# A minibinder on the helical surface of an AAA family ATPase

The binder covers a largely helical patch of its target, an AAA family ATPase. Valines and a phenylalanine offer nonpolar surface there, among charged side chains and neighbouring loops.

Target sequence: MSLIILTGASGSGKTAIAQAIARDHARRLAVYHFDSIGVPSLDAMVRDHGSPEAWQRDKTIEWLERLVPQAQKGRGVLFEGQMRPSFVVEAAVVTRADDYRLILIDCDDATRRHRLSAERGQPELADANMMNWAAYLRREAHAFGLEILDTSHLSLEQSAGTVLKYLLD

Starting minibinder sequence: MELKLKIERRVSQKELIKMLRGMAGAARDDPDDAYVTSMRIKPKGGDYKVYIEFIFRGDDEEELRKLEAKILNALFNFQ

Modelled complex:
């Protein structure tokens, strides 16, 4: 297994997990973050892609066009973002990825609120819209039979260890 | 009560993308309808072989049969 994709709403722990793995395994793994390409304004997304959803779908495909060839050459690749599971699966079809794992990184609302407010200093993100987004991603994960890693009661080390196990599996 | 539905089918890329979008639409519209317990998508030449297993759980067989028909329609009749 050479391509692991972590998705999840803000506050799930996915970025911290990816960063911890990057620190400990930088010589063996390439770690990528969806938002490293920047996030355009809502108006730009609508103008250039038709909707925010279409923007995310198009960018998910562009990401996998870049990452799938690297993984096929044997480099371990870890990629994290807030992509809808359905967009990742569609992108894997379009790019003909045949050996990847998609995991929803998730947590309960109380844990998410605490992480966004106290740990990241972003209490404005810890609102009903974010909780609804997390619930929607969870529903898509169930609809596509995806593995869900619930981090609510796991340390960062435990969560990163679980993800790393999938990379080495 | 539990119903199982297993699907194995060869589809074009266009058909597969339509199936995936139908599944996402079902998740938006009917969030507790069914659970996929296994899904595999394997390239086969210019096409794909798709394997999906669903489980439907509830107390009313008639309602579960309606849900099964709804999922089949979403997967295969959305064109």

Every structure and outcome here is predicted, and nothing comes from a binding measurement.

The 79-residue binder lays its first helix across target Val89, Glu90, Val93 and Phe144. The following loop passes target Arg139, while the second and third strands extend the interface. Each design is made from, and compared with, the best so far, called the parent.

## The first helix and the loops

Q: What do Ala24Ser, in the binder's helix, and Gly45Leu, in a loop, do?

A: The design scores below the parent. Ser24 stays against target Phe144 and adds a hydrogen bond to target Glu140, but position 45 loses its backbone hydrogen bond to target Arg96. Binder Lys44 picks up such a bond, apparently without making up the difference.

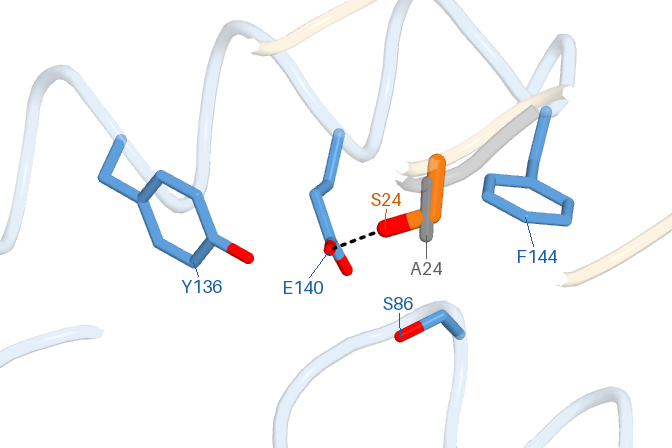
Ala24Ser, with the old side chain gray, the new one orange, and target Ser86, Tyr136, Glu140 and Phe144 blue. In every panel, a dashed line is a polar contact in that particular model; the text goes by what most predictions agree on, which may be fewer bonds.

Q: How do the loop mutations Ala27Val and Arg28Leu fare with Pro43Lys in the second strand?

A: This is expected to be a weaker binder. Lys43 forms a salt bridge with target Asp98, and both new loop residues touch target Ala143. However, binder Leu20 leaves target Phe144 and binder Val36 loses its backbone hydrogen bond to target His142, which may outweigh the gains.

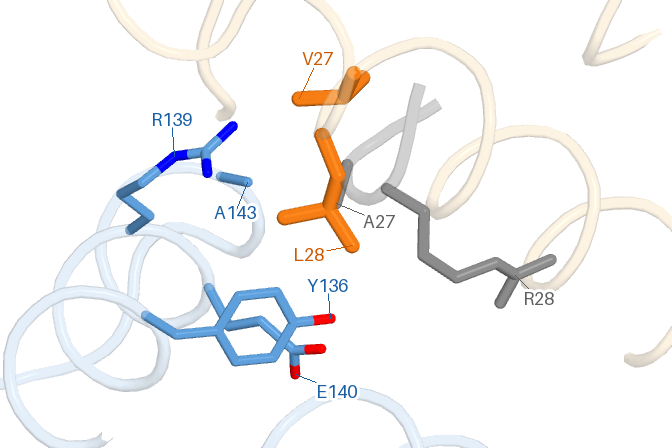
Arg28Leu and Ala27Val near target Tyr136, Arg139, Glu140 and Ala143, with the old binder laid onto the new pose.

Q: What about Ile17Phe in the helix, Ala27Met in the loop and Val36Thr in the second strand?

A: The design is far inferior by the score. Phe17 reaches additional surface on target Val93 and Val94, but Thr36 gives up valine's contacts with target Ala143, Phe144 and Gly145. A hydroxyl in place of a methyl may suit that patch poorly.

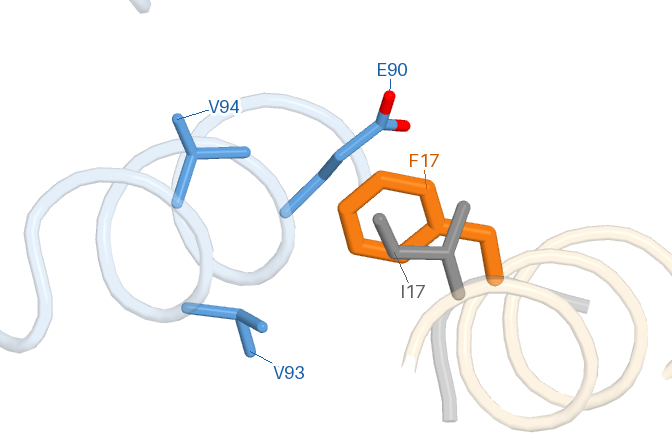
Ile17Phe beside target Glu90, Val93 and Val94.

Q: What happens when the helix takes Leu20Met, Arg21Lys and Ala24Val?

A: Binding is predicted to be weaker. Met20 keeps leucine's partners, and Val24 adds contact with target Glu140. Lys21, although still positive, loses the salt bridge to target Glu90, suggesting that arginine's reach or shape matters.

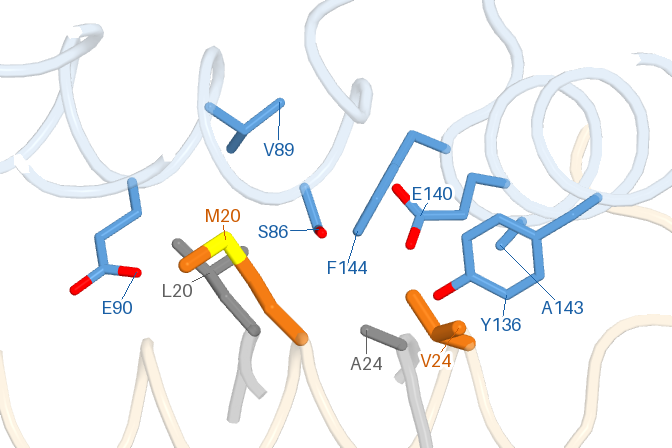
Leu20Met and Ala24Val among target Val89, Glu90, Glu140 and Phe144.

Q: How does the binder respond to Leu16Gly and Leu20Phe in the helix, plus Pro31Ile in the loop?

A: It scores far below the parent. The original leucines cover target Val89, Glu90, Val93 and Phe144, and the proline meets target Arg139. The mutant cannot be placed reliably, so its contacts are unknown. Glycine might loosen the helix, and phenylalanine might crowd the interface.

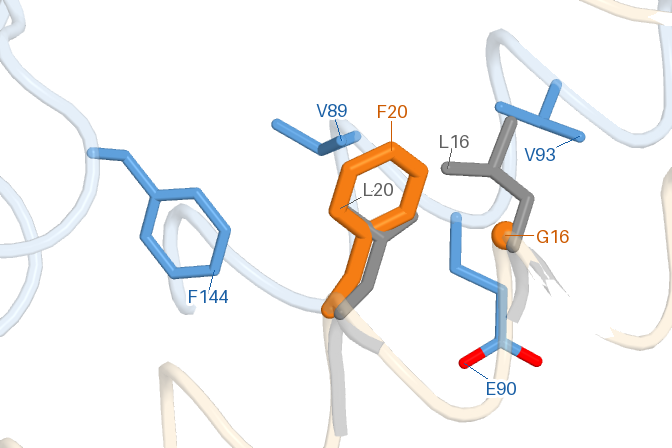
Leu20Phe and Leu16Gly with target Val89, Glu90, Val93 and Phe144.

Q: What comes of pairing Arg21Gln with Ala24Tyr?

A: The pair is expected to reduce affinity sharply. No dependable arrangement of the complex emerges. Glutamine lacks the charge for a salt bridge with target Glu90, and tyrosine may be too large for alanine's place against target Phe144.

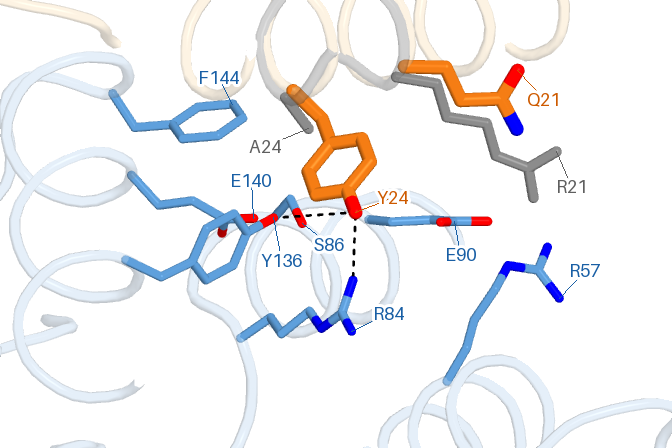
Ala24Tyr and Arg21Gln with target Arg57, Glu90, Glu140 and Phe144.

Q: What is the effect of Leu20Ile with Ala27Gly?

A: This design is predicted to bind more tightly and becomes the parent. Ile20 keeps target Val89 and Phe144 while trading Glu90 for Ser86. Gly27 only grazes the target, but nearby binder Asp29 gains a salt bridge to target Arg139, and binder Pro31 meets target His142. A better-fitting branched side chain or a more flexible loop could explain the gain, which comes despite binder Val36 losing its backbone hydrogen bond.

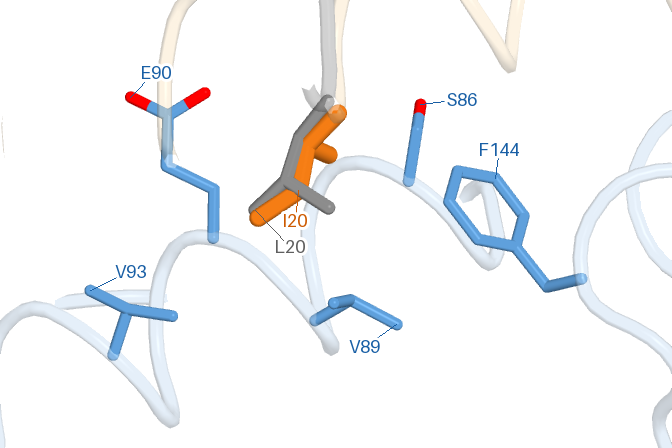
Leu20Ile amid target Ser86, Val89, Glu90, Val93 and Phe144.

## The strands and the helix beside them

Q: With Ile20 and Gly27 carried forward, what do Met1His, Ala24Gln and Val36Thr do?

A: The result is inferior by the score. Position 1, in the first strand, has no lasting target contact either way. Gln24 exchanges contact with target Phe144 for hydrogen bonds to target Ser86, Tyr136 and Glu140. Thr36 again disengages, and binder Asp29 loses its salt bridge, so the new polar bonds seem insufficient compensation.

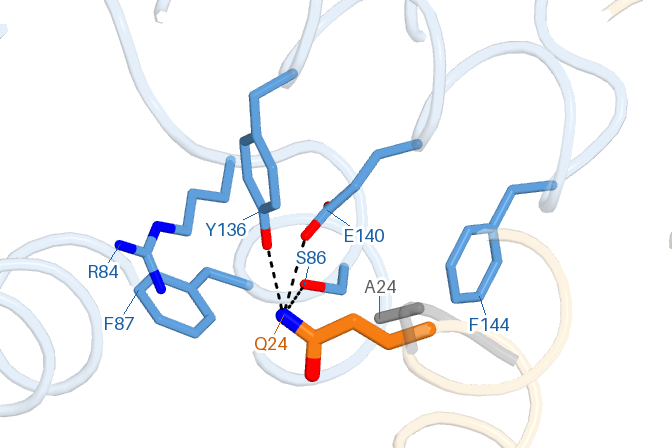
Ala24Gln near target Ser86, Tyr136, Glu140 and Phe144.

Q: How does Leu16Thr in the helix fare with the strand mutations Tyr35Arg and Tyr48Phe?

A: Together they are expected to enhance affinity, and all three pass into the new parent. Thr16 and Phe48 both still rest on target Val93, while position 35 has no steady partner before or after. Removing the hydroxyl at 48 costs hydrogen bonds to target Val93 and Arg96, though binder Asp29 gains a backbone hydrogen bond to target His142. The contacts do not clearly explain the improvement.

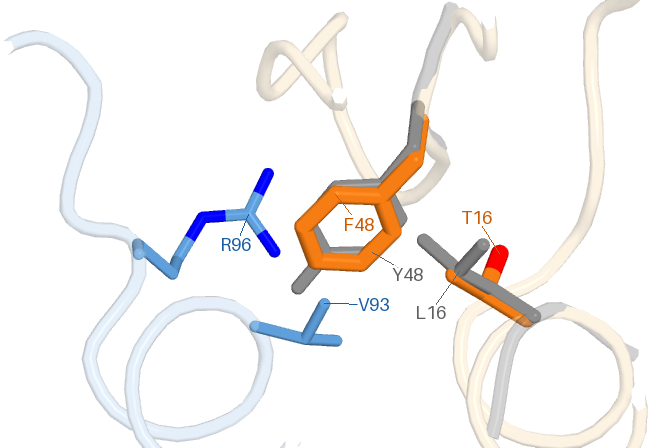
Tyr48Phe and Leu16Thr beside target Val93 and Arg96.

Q: What if Ile20Leu restores the original leucine, alongside Arg21Glu?

A: A weaker binder is expected. Leu20 shifts from target Ser86 back to Glu90. Glu21 removes a like-charge encounter with target Arg57, but also the salt bridge to target Glu90, which may now repel it. Binder Asp29 loses its bridge too.

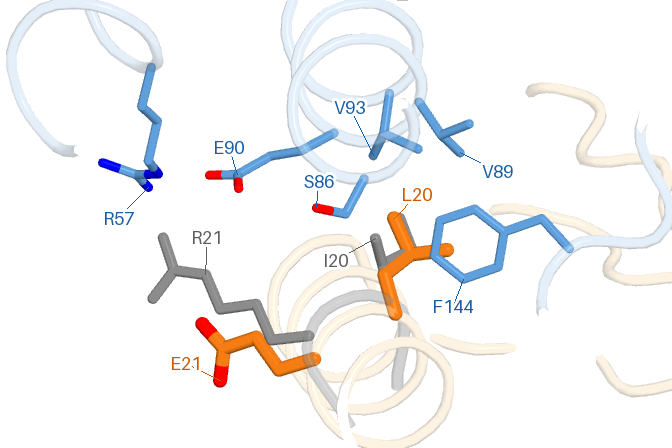
Ile20Leu and Arg21Glu with target Arg57, Ser86, Val89, Glu90 and Phe144.

Q: Where do Arg21Tyr and Phe48Pro leave the design?

A: It scores far below the parent. Tyr21 touches target Ser86 and Phe87 and replaces the salt bridge to Glu90 with a hydrogen bond. Pro48 hardly reaches target Val93, which binder Thr16 also leaves. Proline lacks a backbone NH and may distort the third strand.

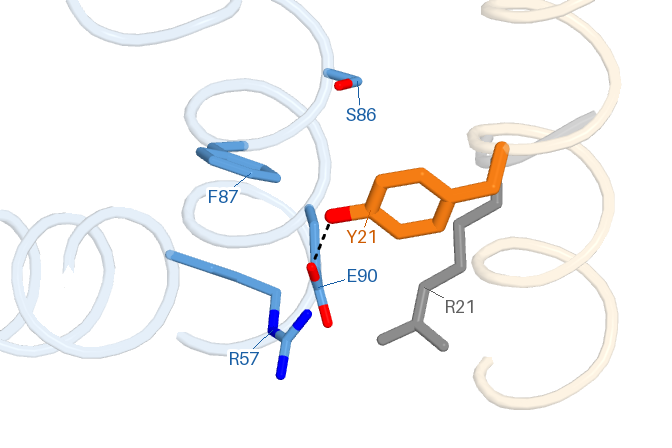
Arg21Tyr near target Arg57, Ser86, Phe87 and Glu90.

## The loop facing target Arg139 and His142

Q: What follows from Arg21Leu and Met23Leu in the helix, with Asp29Asn in the loop?

A: The design is predicted to bind more weakly. Leu23 preserves contact with target Phe144, but neither Leu21 nor Asn29 holds on to the target. Losing the salt bridges to target Glu90 and Arg139 is a plausible cause, even though binder Lys42 gains one with target Asp98.

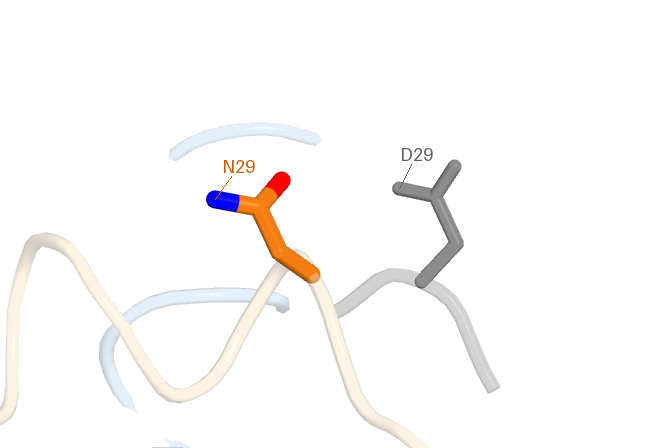
Asp29Asn, with the old binder laid onto the new pose and no target residue close enough to draw.

Q: How do Gly27Ala and Pro31Gly compare with the parent?

A: They score about level with it and are not kept. Ala27 settles against target Arg139 and Glu140, while Gly31 loses proline's contact with target His142. These changes may cancel, or each may matter little.

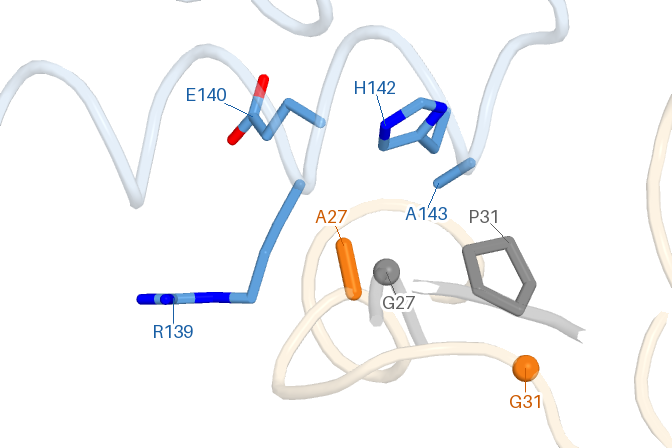
Gly27Ala and Pro31Gly beside target Arg139, Glu140, His142 and Ala143.

Q: What do Ile17Asn, Gly27Tyr and Val36His do together?

A: They are expected to make a much weaker binder. In the parent, Ile17 lies against target Glu90, Gly27 skims Arg139 and Ala143, and Val36 meets Ala143 and Gly145. The mutant's placement is too uncertain to read, though lost nonpolar packing and a crowded loop are both possible.

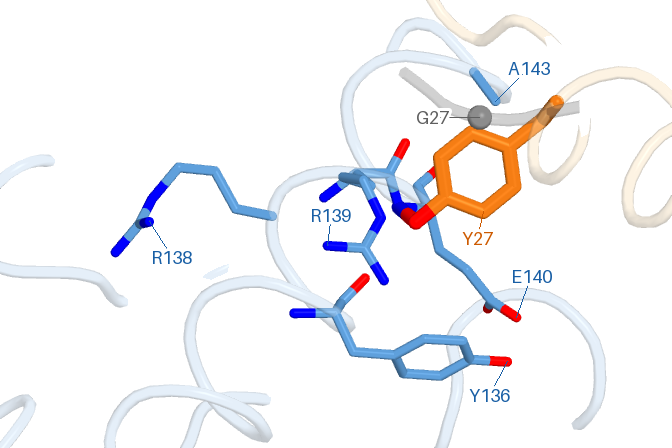
Gly27Tyr with target Tyr136, Arg139, Glu140 and Ala143.

## The surface around target Val93 and Phe144

Q: What about Thr16Val in the helix and Met39Gln in the second strand?

A: Predicted affinity is essentially unchanged, and the parent stays. Val16 keeps target Val93 and Gln39 keeps target Phe144, suggesting that both positions tolerate some change in polarity while the packing survives.

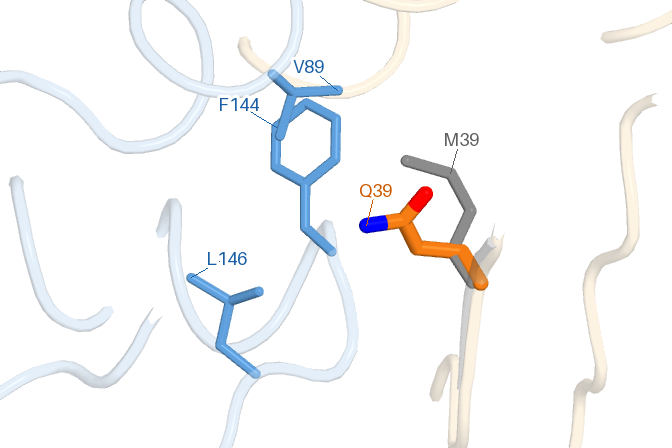
Met39Gln near target Val89, Phe144 and Leu146.

Q: How do the helix mutations Gln13Met and Ile17Leu fare?

A: The design roughly matches the parent by the score and does not replace it. Met13 touches target Val93 as glutamine does, and Leu17 extends from target Glu90 onto Val93 and Val94. Extra nonpolar contact here seems to add little.

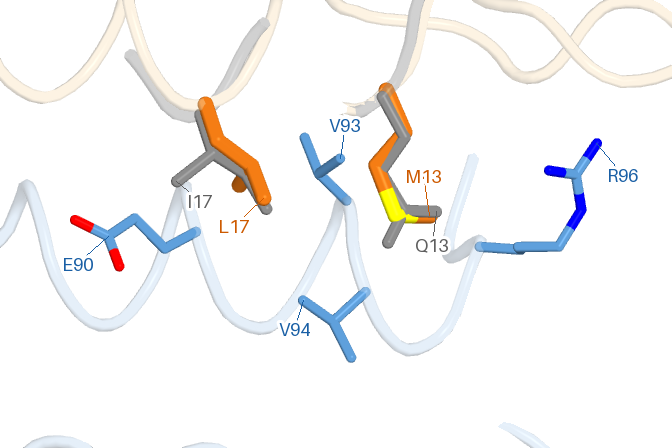
Ile17Leu and Gln13Met beside target Glu90, Val93, Val94 and Arg96.

## The whole interface

The best design carries Leu16Thr, Leu20Ile, Ala27Gly, Tyr35Arg and Tyr48Phe. It scores far above the start, and its interface is predicted with confidence.

Final sequence: MELKLKIERRVSQKETIKMIRGMAGAGRDDPDDARVTSMRIKPKGGDFKVYIEFIFRGDDEEELRKLEAKILNALFNFQ

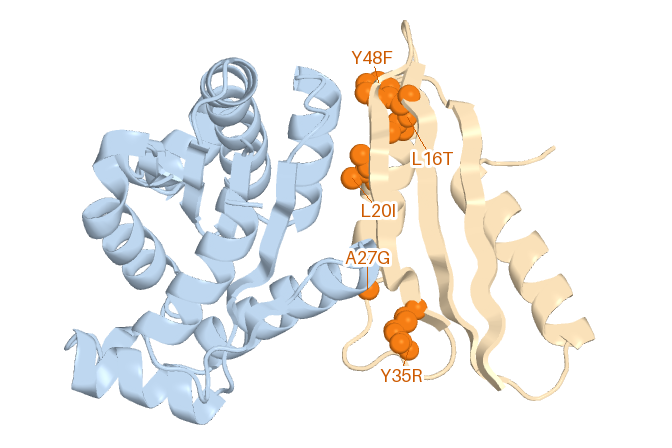
The final complex, with the target pale blue, the binder pale orange and side chains that differ from the start as orange spheres.

Because mutations always come in groups, preferences at single positions are inferences. The predictions favor snug, mostly nonpolar coverage: binder Ile20 against target Ser86, Val89 and Phe144, a small Ala24 joining Met23 and Met39 on target Phe144, and Val36 against target Ala143 and Gly145. Binder Thr16, Ile41 and Phe48 cover target Val93, with no apparent need for a hydroxyl at 48.

They also favor salt bridges from binder Arg21 to target Glu90 and from binder Asp29 to target Arg139, with glycine or alanine at loop position 27. Binder Met13, Val16, Leu17, Gly31 and Gln39 appear tolerated in the combinations tried.

The predictions argue against replacing binder Arg21, enlarging position 24 or 27 beyond alanine, making position 36 polar, or putting glycine at helix position 16 or proline at strand position 48.